A minibinder against a Teladorsagia circumcincta protein

The binder covered a patch of strands and loops, bordered by helices, on the polysaccharide biosynthesis domain-containing protein of Teladorsagia circumcincta. All structures and binding effects described here were predicted by computation, and none was measured.

Target sequence: MNLLMCCDTRVLRLNKLQDVIHASFRNTFPDLDVHKVTEVELKHGGMKEKWHDFCESFKEVVEDYSLGTLMRIEACKGYSEENTVVVPKIIYLAVEIARNVEGINEKLKAEYSEDHRKNGAQL

Starting binder, 69 residues: SSEDAIEEFAKWFTRQYRAFADWFGDDEDPEEELEESLRYFKKKFRKLAKKGEARSISDVIEYVPRQQQ

Structure prediction before any mutation:
Amino acid sequence: MNLLMCCDTRVLRLNKLQDVIHASFRNTFPDLDVHKVTEVELKHGGMKEKWHDFCESFKEVVEDYSLGTLMRIEACKGYSEENTVVVPKIIYLAVEIARNVEGINEKLKAEYSEDHRKNGAQL
Amino acid sequence: SSEDAIEEFAKWFTRQYRAFADWFGDDEDPEEELEESLRYFKKKFRKLAKKGEARSISDVIEYVPRQQQ
């Protein structure tokens, strides 16, 4: 597989936006568990109002910020009727960015603890 | 049929979208965003259905792009 690294202005803008979204997300929701995001995390206990304010802060920043998007409830499962909700695009982005960034950190910790690869392949 | 599966997806999507529509203020039109979202997904899934790959709502949902930026 050949991955071509390209200094595209669109790519650079997306990277900066991802950092802004992630920082804003964790400033707003410092303790929200992104591995399982249910109706409770979206709408209960004052969460609906916090999400509303969060979404509106990106109204002029994220193109189509409110467009309905399919998001997985549990990060470790695939798309299925039982594991999918519809959320505004900005919520999908915030959760998926956090899953990716924070999931990388968890994977590195697991690999450090289990430093032997099962298949024995090295490169 | 494939068209039946797409219509069941649209009904499911509509119910799901409307469950969060009150998150937006009065100066937003959530029904317009709903219609645009449905148009996008129906167009995408009809292409897959022509190949016989989407026969149930679960099949349609499983064809959703896994990562959207």
């Amino acid at each position: 597989m050949n991955l071509l690294m390209c200094c595209d202005t669109r790519v650079l803008r997306l990277n900066k936006l991802q950092d802004v979204i992630h920082a804003s997300f964790r400033n707003t929701f410092p303790d929200l568990d992104v591995h399982k995001v249910t109706e409770v995390e979206l709408k209960h206990g004052g969460m609906k109002e916090k999400w509303h304010d969060f979404c509106e802060s990106f109204k002029e920043v994220v193109e189509d910020y409110s467009l309905g998007t399919l998001m997985r409830i549990e990060a470790c499962k695939g798309y299925s009727e039982e594991n999918t909700v519809v959320v505004p695009k900005i919520i999908y982005l915030a959760v998926e960015i956090a899953r990716n960034v924070e999931g990388i950190n968890e994977k590195l910790k697991a690999e450090y603890s289990e430093d032997h690869r099962k298949n024995g392949a090295q490169l | 049929s494939s068209e039946d599966a797409i219509e069941e997806f649209a009904k499911w999507f509509t119910r799901q979208y409307r469950a969060f529509a009150d998150w937006f203020g009065d100066d937003e039109d959530p029904e317009e965003e709903l219609e645009e979202s449905l148009r996008y997904f129906k167009k995408k899934f009809r292409k897959l259905a022509k190949k016989g790959e989407a026969r149930s709502i679960s099949d349609v949902i499983e064809y959703v792009p896994r990562q959207q930026q």

At the start, the binder's first helix laid Trp12 and Phe13 against target Leu70, Gln16 and Phe20 against target Val86, and Trp23 and Phe24 against target Pro88. Its third helix set Ile57 and Ile61 on the target loop around Glu81. Each step below was made on the best design so far, called the reference, and judged against it.

Under p.Glu36Leu and p.Arg66Phe, the predicted affinity fell. In the second helix, binder Leu36 grazed target Leu67, where glutamate had held no lasting contact. In the third, Phe66 only brushed target Tyr92, as arginine had. The binder shifted and gained contacts elsewhere, which left the decline unexplained.

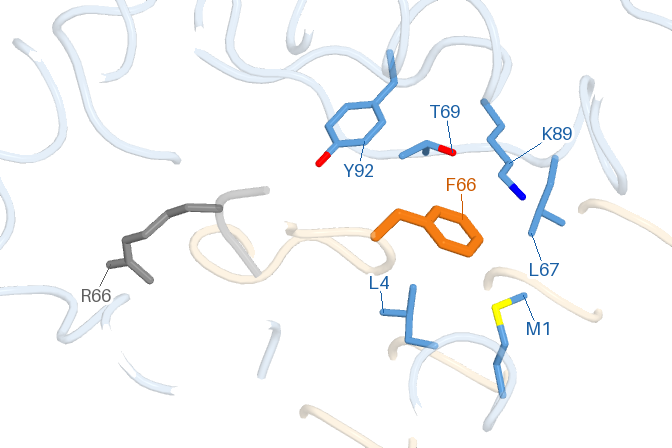
The p.Arg66Phe site near target Leu67 and Tyr92, with the old binder laid onto the new pose, the old side chain gray, the new one orange and target residues blue. Dashes in these pictures mark polar contacts in a single prediction; the text goes by what most predictions agree on, which may be fewer bonds.

Predicted binding under p.Phe13Arg, p.Phe24Leu and p.Gln69Leu was severely impaired. Binder Phe13 had rested on target Leu70 and binder Phe24 on target Ser66 and Pro88, while the terminal Gln69 had no settled partner. The variant could not be placed reliably, so harm from a charge beside that leucine remained a conjecture.

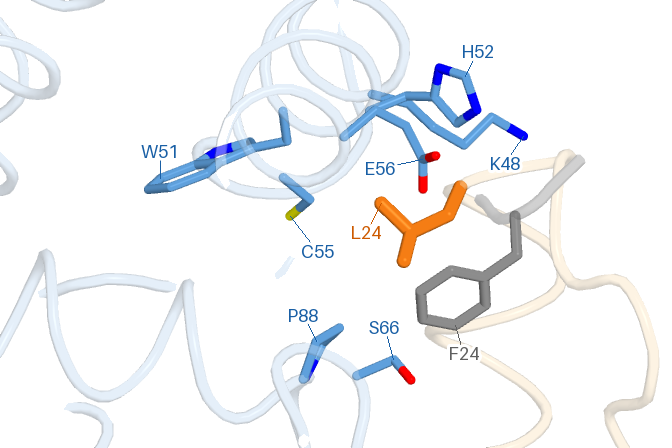
The p.Phe24Leu site near target Ser66 and Pro88, with the variant laid onto the earlier pose.

For p.Ala19Leu and p.Val64Ile, the computed effect was unfavorable. Neither larger side chain found a new partner: binder residue 19 still skimmed target Lys43, and residue 64 still lay against target Leu70. Binder Phe20 lost its packing on target Val86, perhaps because the added bulk disturbed the fit.

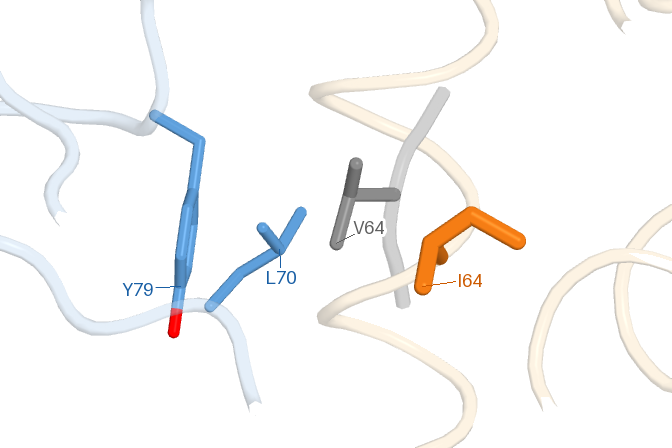
The p.Val64Ile site with target Leu70 and Tyr79.

Once p.Gly25Val, p.Glu36Lys and p.Pro65Gly were made, the modelled interaction was strengthened, and all three entered the reference. Binder residues 25 and 36 still lacked stable contacts, and Gly65 only grazed target Leu70 and Tyr79. However, binder Ser58 gained a hydrogen bond to the backbone of target Glu81, and binder Ile61 reached target Thr84. Removing a proline may have let the third helix settle, although no replacement was tested alone.

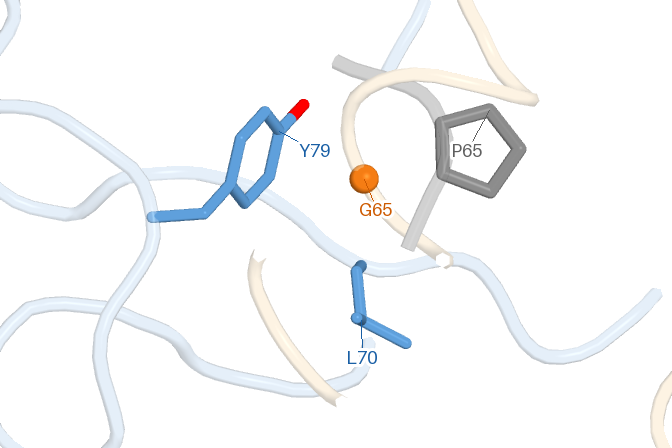
The p.Pro65Gly site with target Leu70 and Tyr79.

With p.Phe13Asn and p.Gln16Phe in place, the binder was expected to bind far worse. Its Phe13 had covered target Gly68, Leu70 and Val86, whereas the small, polar asparagine scarcely reached the valine. Binder Phe16 still lay on that valine but could not repeat glutamine's hydrogen bond to its backbone. Either loss could have mattered.

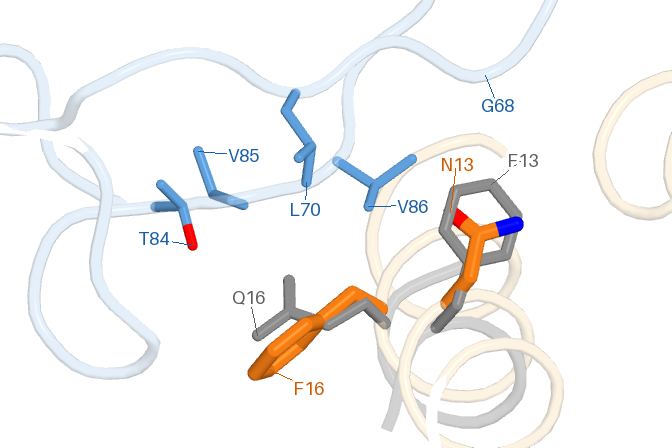
The p.Gln16Phe and p.Phe13Asn sites with target Gly68, Leu70 and Val86.

Under p.Phe13Met, p.Phe20Arg and p.Ile61Val, the predicted affinity dropped sharply. Binder Met13 lost target Leu70, and the shorter Val61 lost target Glu81. Binder Arg20 left target Val87 and Pro88, forming a salt bridge with target Glu39 and a hydrogen bond to the backbone of Val86. These polar gains apparently did not repay the lost packing.

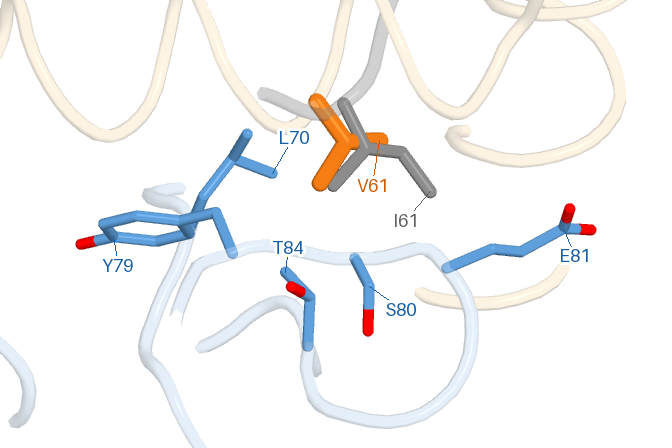
The p.Ile61Val site with target Tyr79, Ser80, Glu81 and Thr84.

Modelled binding under p.Ile57Met, p.Glu62Leu and p.Gln68Phe, all in the third helix, was impaired. The first two positions kept their partners. Binder Phe68 moved to target Thr69 and Tyr92, giving up glutamine's packing on target Leu70 and the hydrogen bond to its backbone, which may have been a poor exchange.

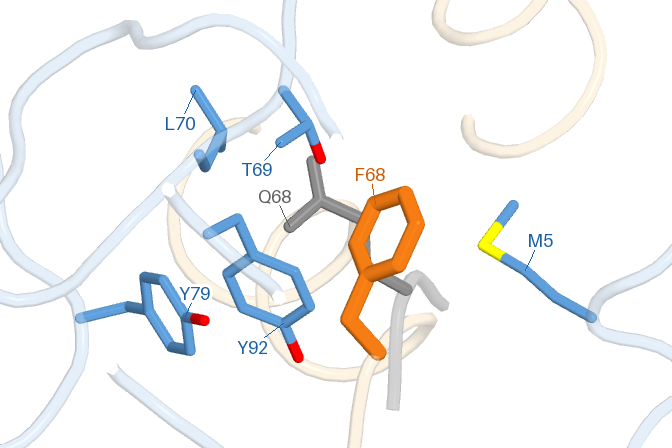
The p.Gln68Phe site with target Thr69, Leu70 and Tyr92.

The pair p.Phe24Ala and p.Ile61Gln had an unfavorable predicted effect. Binder Ala24 retained target Pro88 but fell short of Cys55 and Ser66. Binder Gln61 hydrogen-bonded to the backbone of target Glu81 but let go of Tyr79, Ser80 and Thr84. Reduced nonpolar contact at both sites was a likely cause.

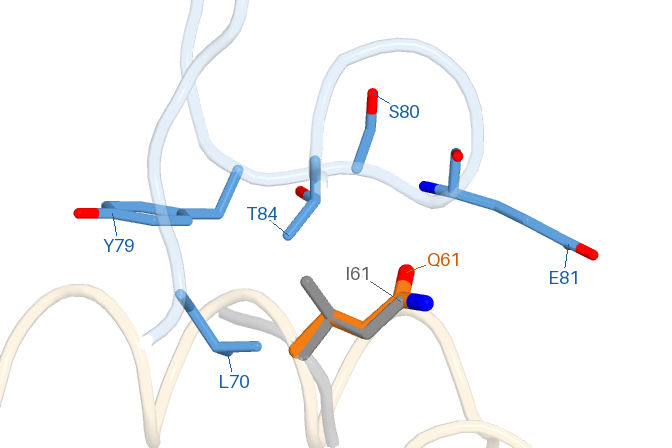
The p.Ile61Gln site with target Tyr79, Glu81 and Thr84.

Once p.Asp26His and p.Ile61Arg were made, the computed interaction was undermined. Histidine removed a negative charge from the binder loop near target Glu56, and Arg61 hydrogen-bonded to the backbone of target Tyr79 while losing Thr84. Binder Phe9, Trp12 and Phe13 also lost packing in the central patch, which may have outweighed the polar benefits.

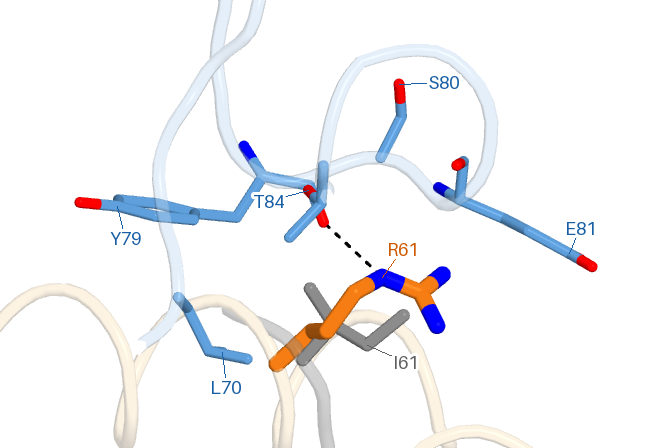
The p.Ile61Arg site with target Tyr79, Ser80, Glu81 and Thr84.

With p.Phe24Glu, p.Ile57Val and p.Gly65Asp in place, the binder was predicted to bind much worse. Its Glu24 abandoned the ring's contacts with target Cys55, Ser66 and Pro88, a surface probably ill suited to a carboxylate. Binder Val57 stayed on target Glu81, while binder Asp65 formed a salt bridge with target Arg10 but approached the like charge of target Asp8.

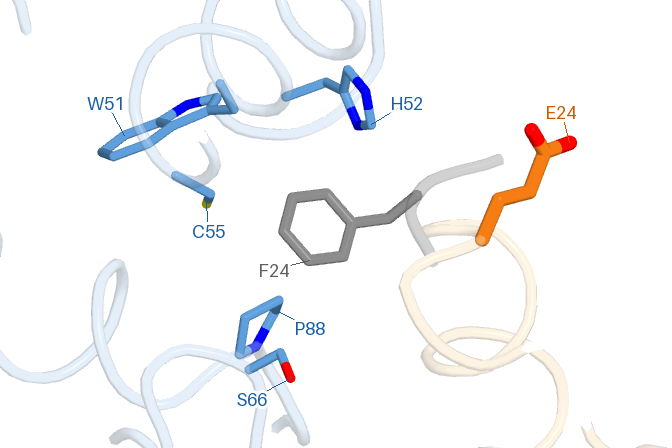
The p.Phe24Glu site with target Cys55, Ser66 and Pro88.

Under p.Phe13Ile, p.Asp26Glu and p.Gln68Tyr, the computed affinity moved steeply downward. Binder Ile13 only brushed target Leu70 and Val86, suggesting that a branched chain could not stand in for the ring. Binder Glu26 had no stable partner, and Tyr68 reached target Tyr92 but lost the hydrogen bond to the Leu70 backbone. The whole binder also shifted, further obscuring the cause.

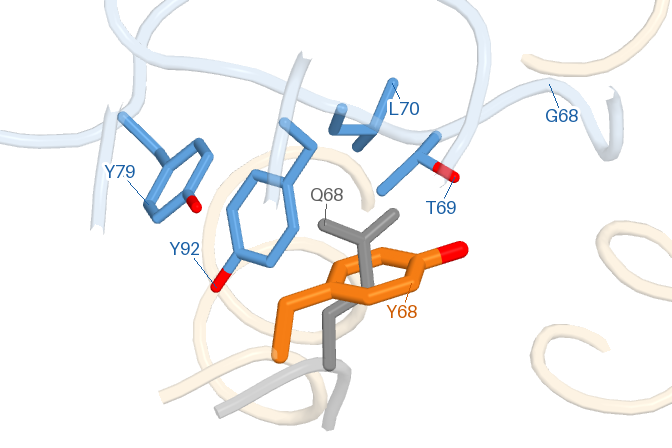
The p.Gln68Tyr site with target Thr69, Leu70 and Tyr92.

Predicted binding under p.Trp23Leu and p.Arg66Lys was roughly preserved, and the reference stood. Binder Leu23 kept target Leu42 and Lys43 and exchanged Lys48 for Pro88 and Ile91, while binder residue 66 stayed marginal. The large indole therefore seemed dispensable.

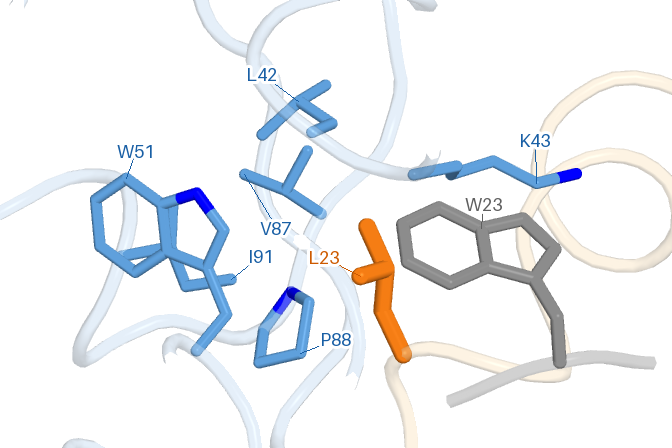
The p.Trp23Leu site near target Leu42, Lys43, Pro88 and Ile91, with the old binder laid onto the new pose.

Once p.Ser2Thr and p.Phe20Ile were made, the predicted interaction was strengthened, and both were carried forward. Binder residue 2 engaged nothing in either form. Ile20 touched the target only lightly, where phenylalanine had pressed on target Val87 and Pro88, but binder Phe24 gained target Leu42, Trp51 and Ile91. A smaller neighbor one helical turn away may have let that ring seat more fully.

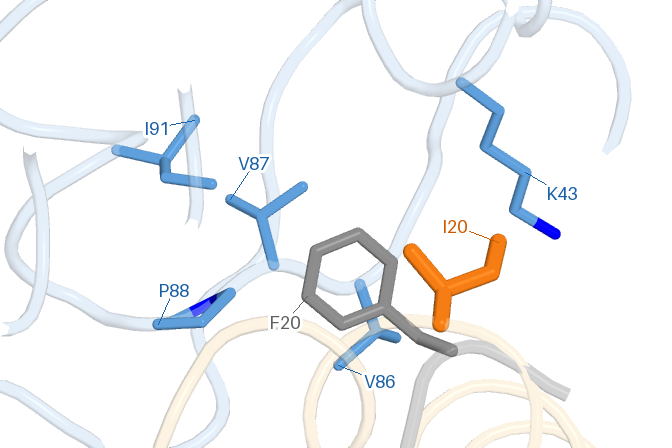
The p.Phe20Ile site with target Lys43, Val86, Val87 and Pro88.

With p.Trp23Val and p.Lys36Arg in place, the binder was expected to bind worse. Its Val23 kept target Lys48 and added Lys43. Binder Arg36 retained the salt bridge that lysine had by now formed with target Asp64, but not the packing on Leu67. That loss, or the release of binder Ser58 from target Ser80 and Glu81, may have been responsible.

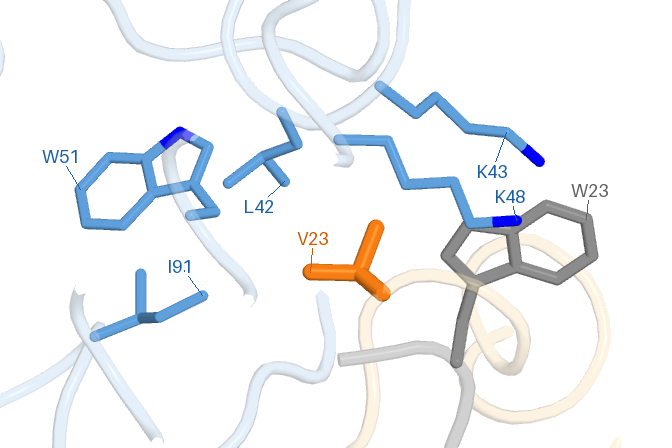
The p.Trp23Val site with target Lys43 and Lys48.

Under p.Trp23Asp and p.Asp26Pro, the predicted affinity rose, and this variant became the reference. Where tryptophan had simply leaned on target Lys48, binder Asp23 formed salt bridges with target Lys43 and Lys48. Binder Pro26 stayed against target His52, surrendering hydrogen bonds but removing a negative charge beside target Glu56. Better charge matching at either site could have explained the gain.

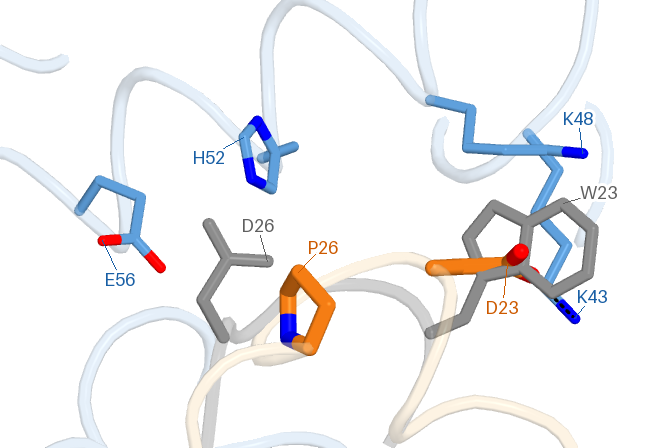
The p.Trp23Asp and p.Asp26Pro sites with target Lys43, Lys48, His52 and Glu56.

Computed binding under p.Phe9Leu and p.Ile57Leu was greatly impaired. Binder Leu9 no longer reached target Leu70 as the ring had, and binder Leu57 kept only a glancing contact with target Glu81. The hydrogen bond from binder Ser58 also disappeared. Both replacements preserved nonpolar character, so reach or shape was probably at issue.

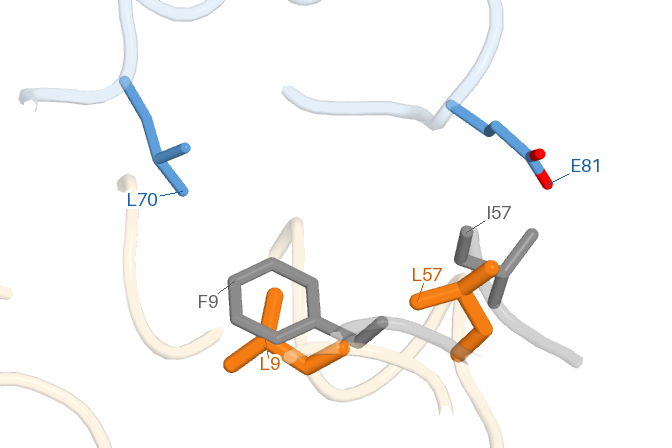
The p.Ile57Leu and p.Phe9Leu sites with target Leu70 and Glu81.

For p.Ile57Leu with p.Gln69Asn, the predicted effect was about neutral, and neither was retained. Here binder Leu57 held its place on target Glu81, and Asn69 hydrogen-bonded to target Tyr92, which glutamine had merely grazed. This tolerance of leucine pointed to the loss of binder Phe9 as the likelier cause of the preceding decline.

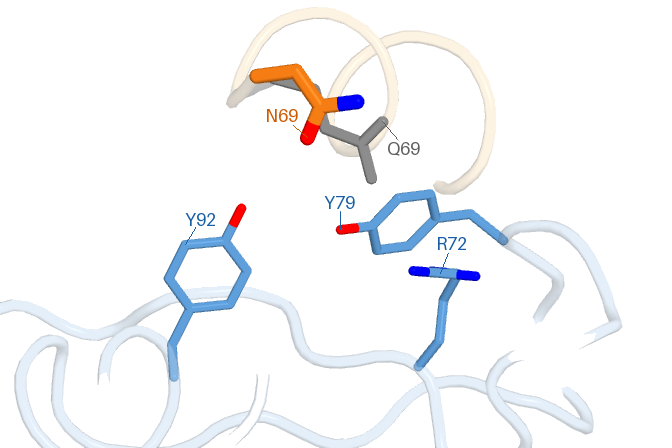
The p.Gln69Asn site with target Arg72, Tyr79 and Tyr92.

Once p.Gln16Ala and p.Ser58Asp were made, the modelled interaction remained much as in the reference, which was kept. Binder Ala16 still met target Val86. Binder Asp58 preserved serine's packing on target Ser80 and its hydrogen bond to the Glu81 backbone, which perhaps made the nearby like charge tolerable.

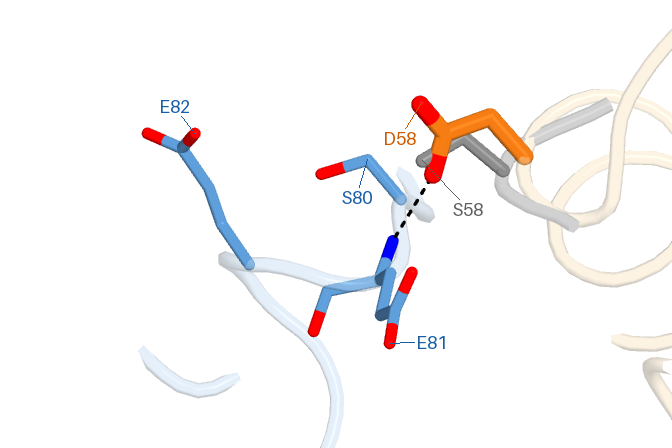
The p.Ser58Asp site with target Ser80, Glu81 and Glu82.

The best design carried p.Ser2Thr, p.Phe20Ile, p.Trp23Asp, p.Gly25Val, p.Asp26Pro, p.Glu36Lys and p.Pro65Gly. It was predicted to bind far better than the starting binder, and its interface was modelled with confidence.

Final binder: STEDAIEEFAKWFTRQYRAIADDFVPDEDPEEELEKSLRYFKKKFRKLAKKGEARSISDVIEYVGRQQQ

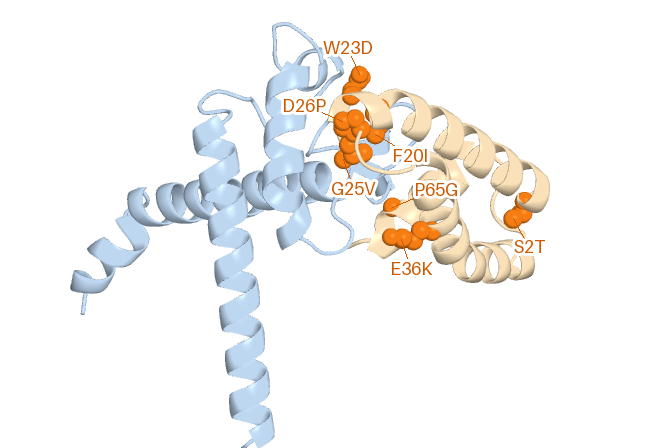
The final complex, with the target pale blue, the binder pale orange and side chains that differed from the start as orange spheres.

The predictions favored an aromatic core, with binder Phe9, Trp12 and Phe13 over the target patch around Leu70 and Val86, and binder Phe24 among target Leu42, Trp51, Pro88 and Ile91, accompanied by the smaller isoleucine at binder position 20. In the third helix they favored Ile61 on the target loop from Tyr79 to Glu81, and side chains at positions 58 and 68 able to hydrogen-bond to the target backbone.

At the rim, the favored designs matched charges: binder Asp23 faced target Lys43 and Lys48, binder Lys36 faced target Asp64, and binder position 26 was uncharged near target Glu56. The changes to avoid were removing the ring from binder position 9, 13 or 24 and making position 61 shorter or polar. Although each came with other replacements, every such variant was predicted to bind worse, even when it gained a salt bridge or hydrogen bond.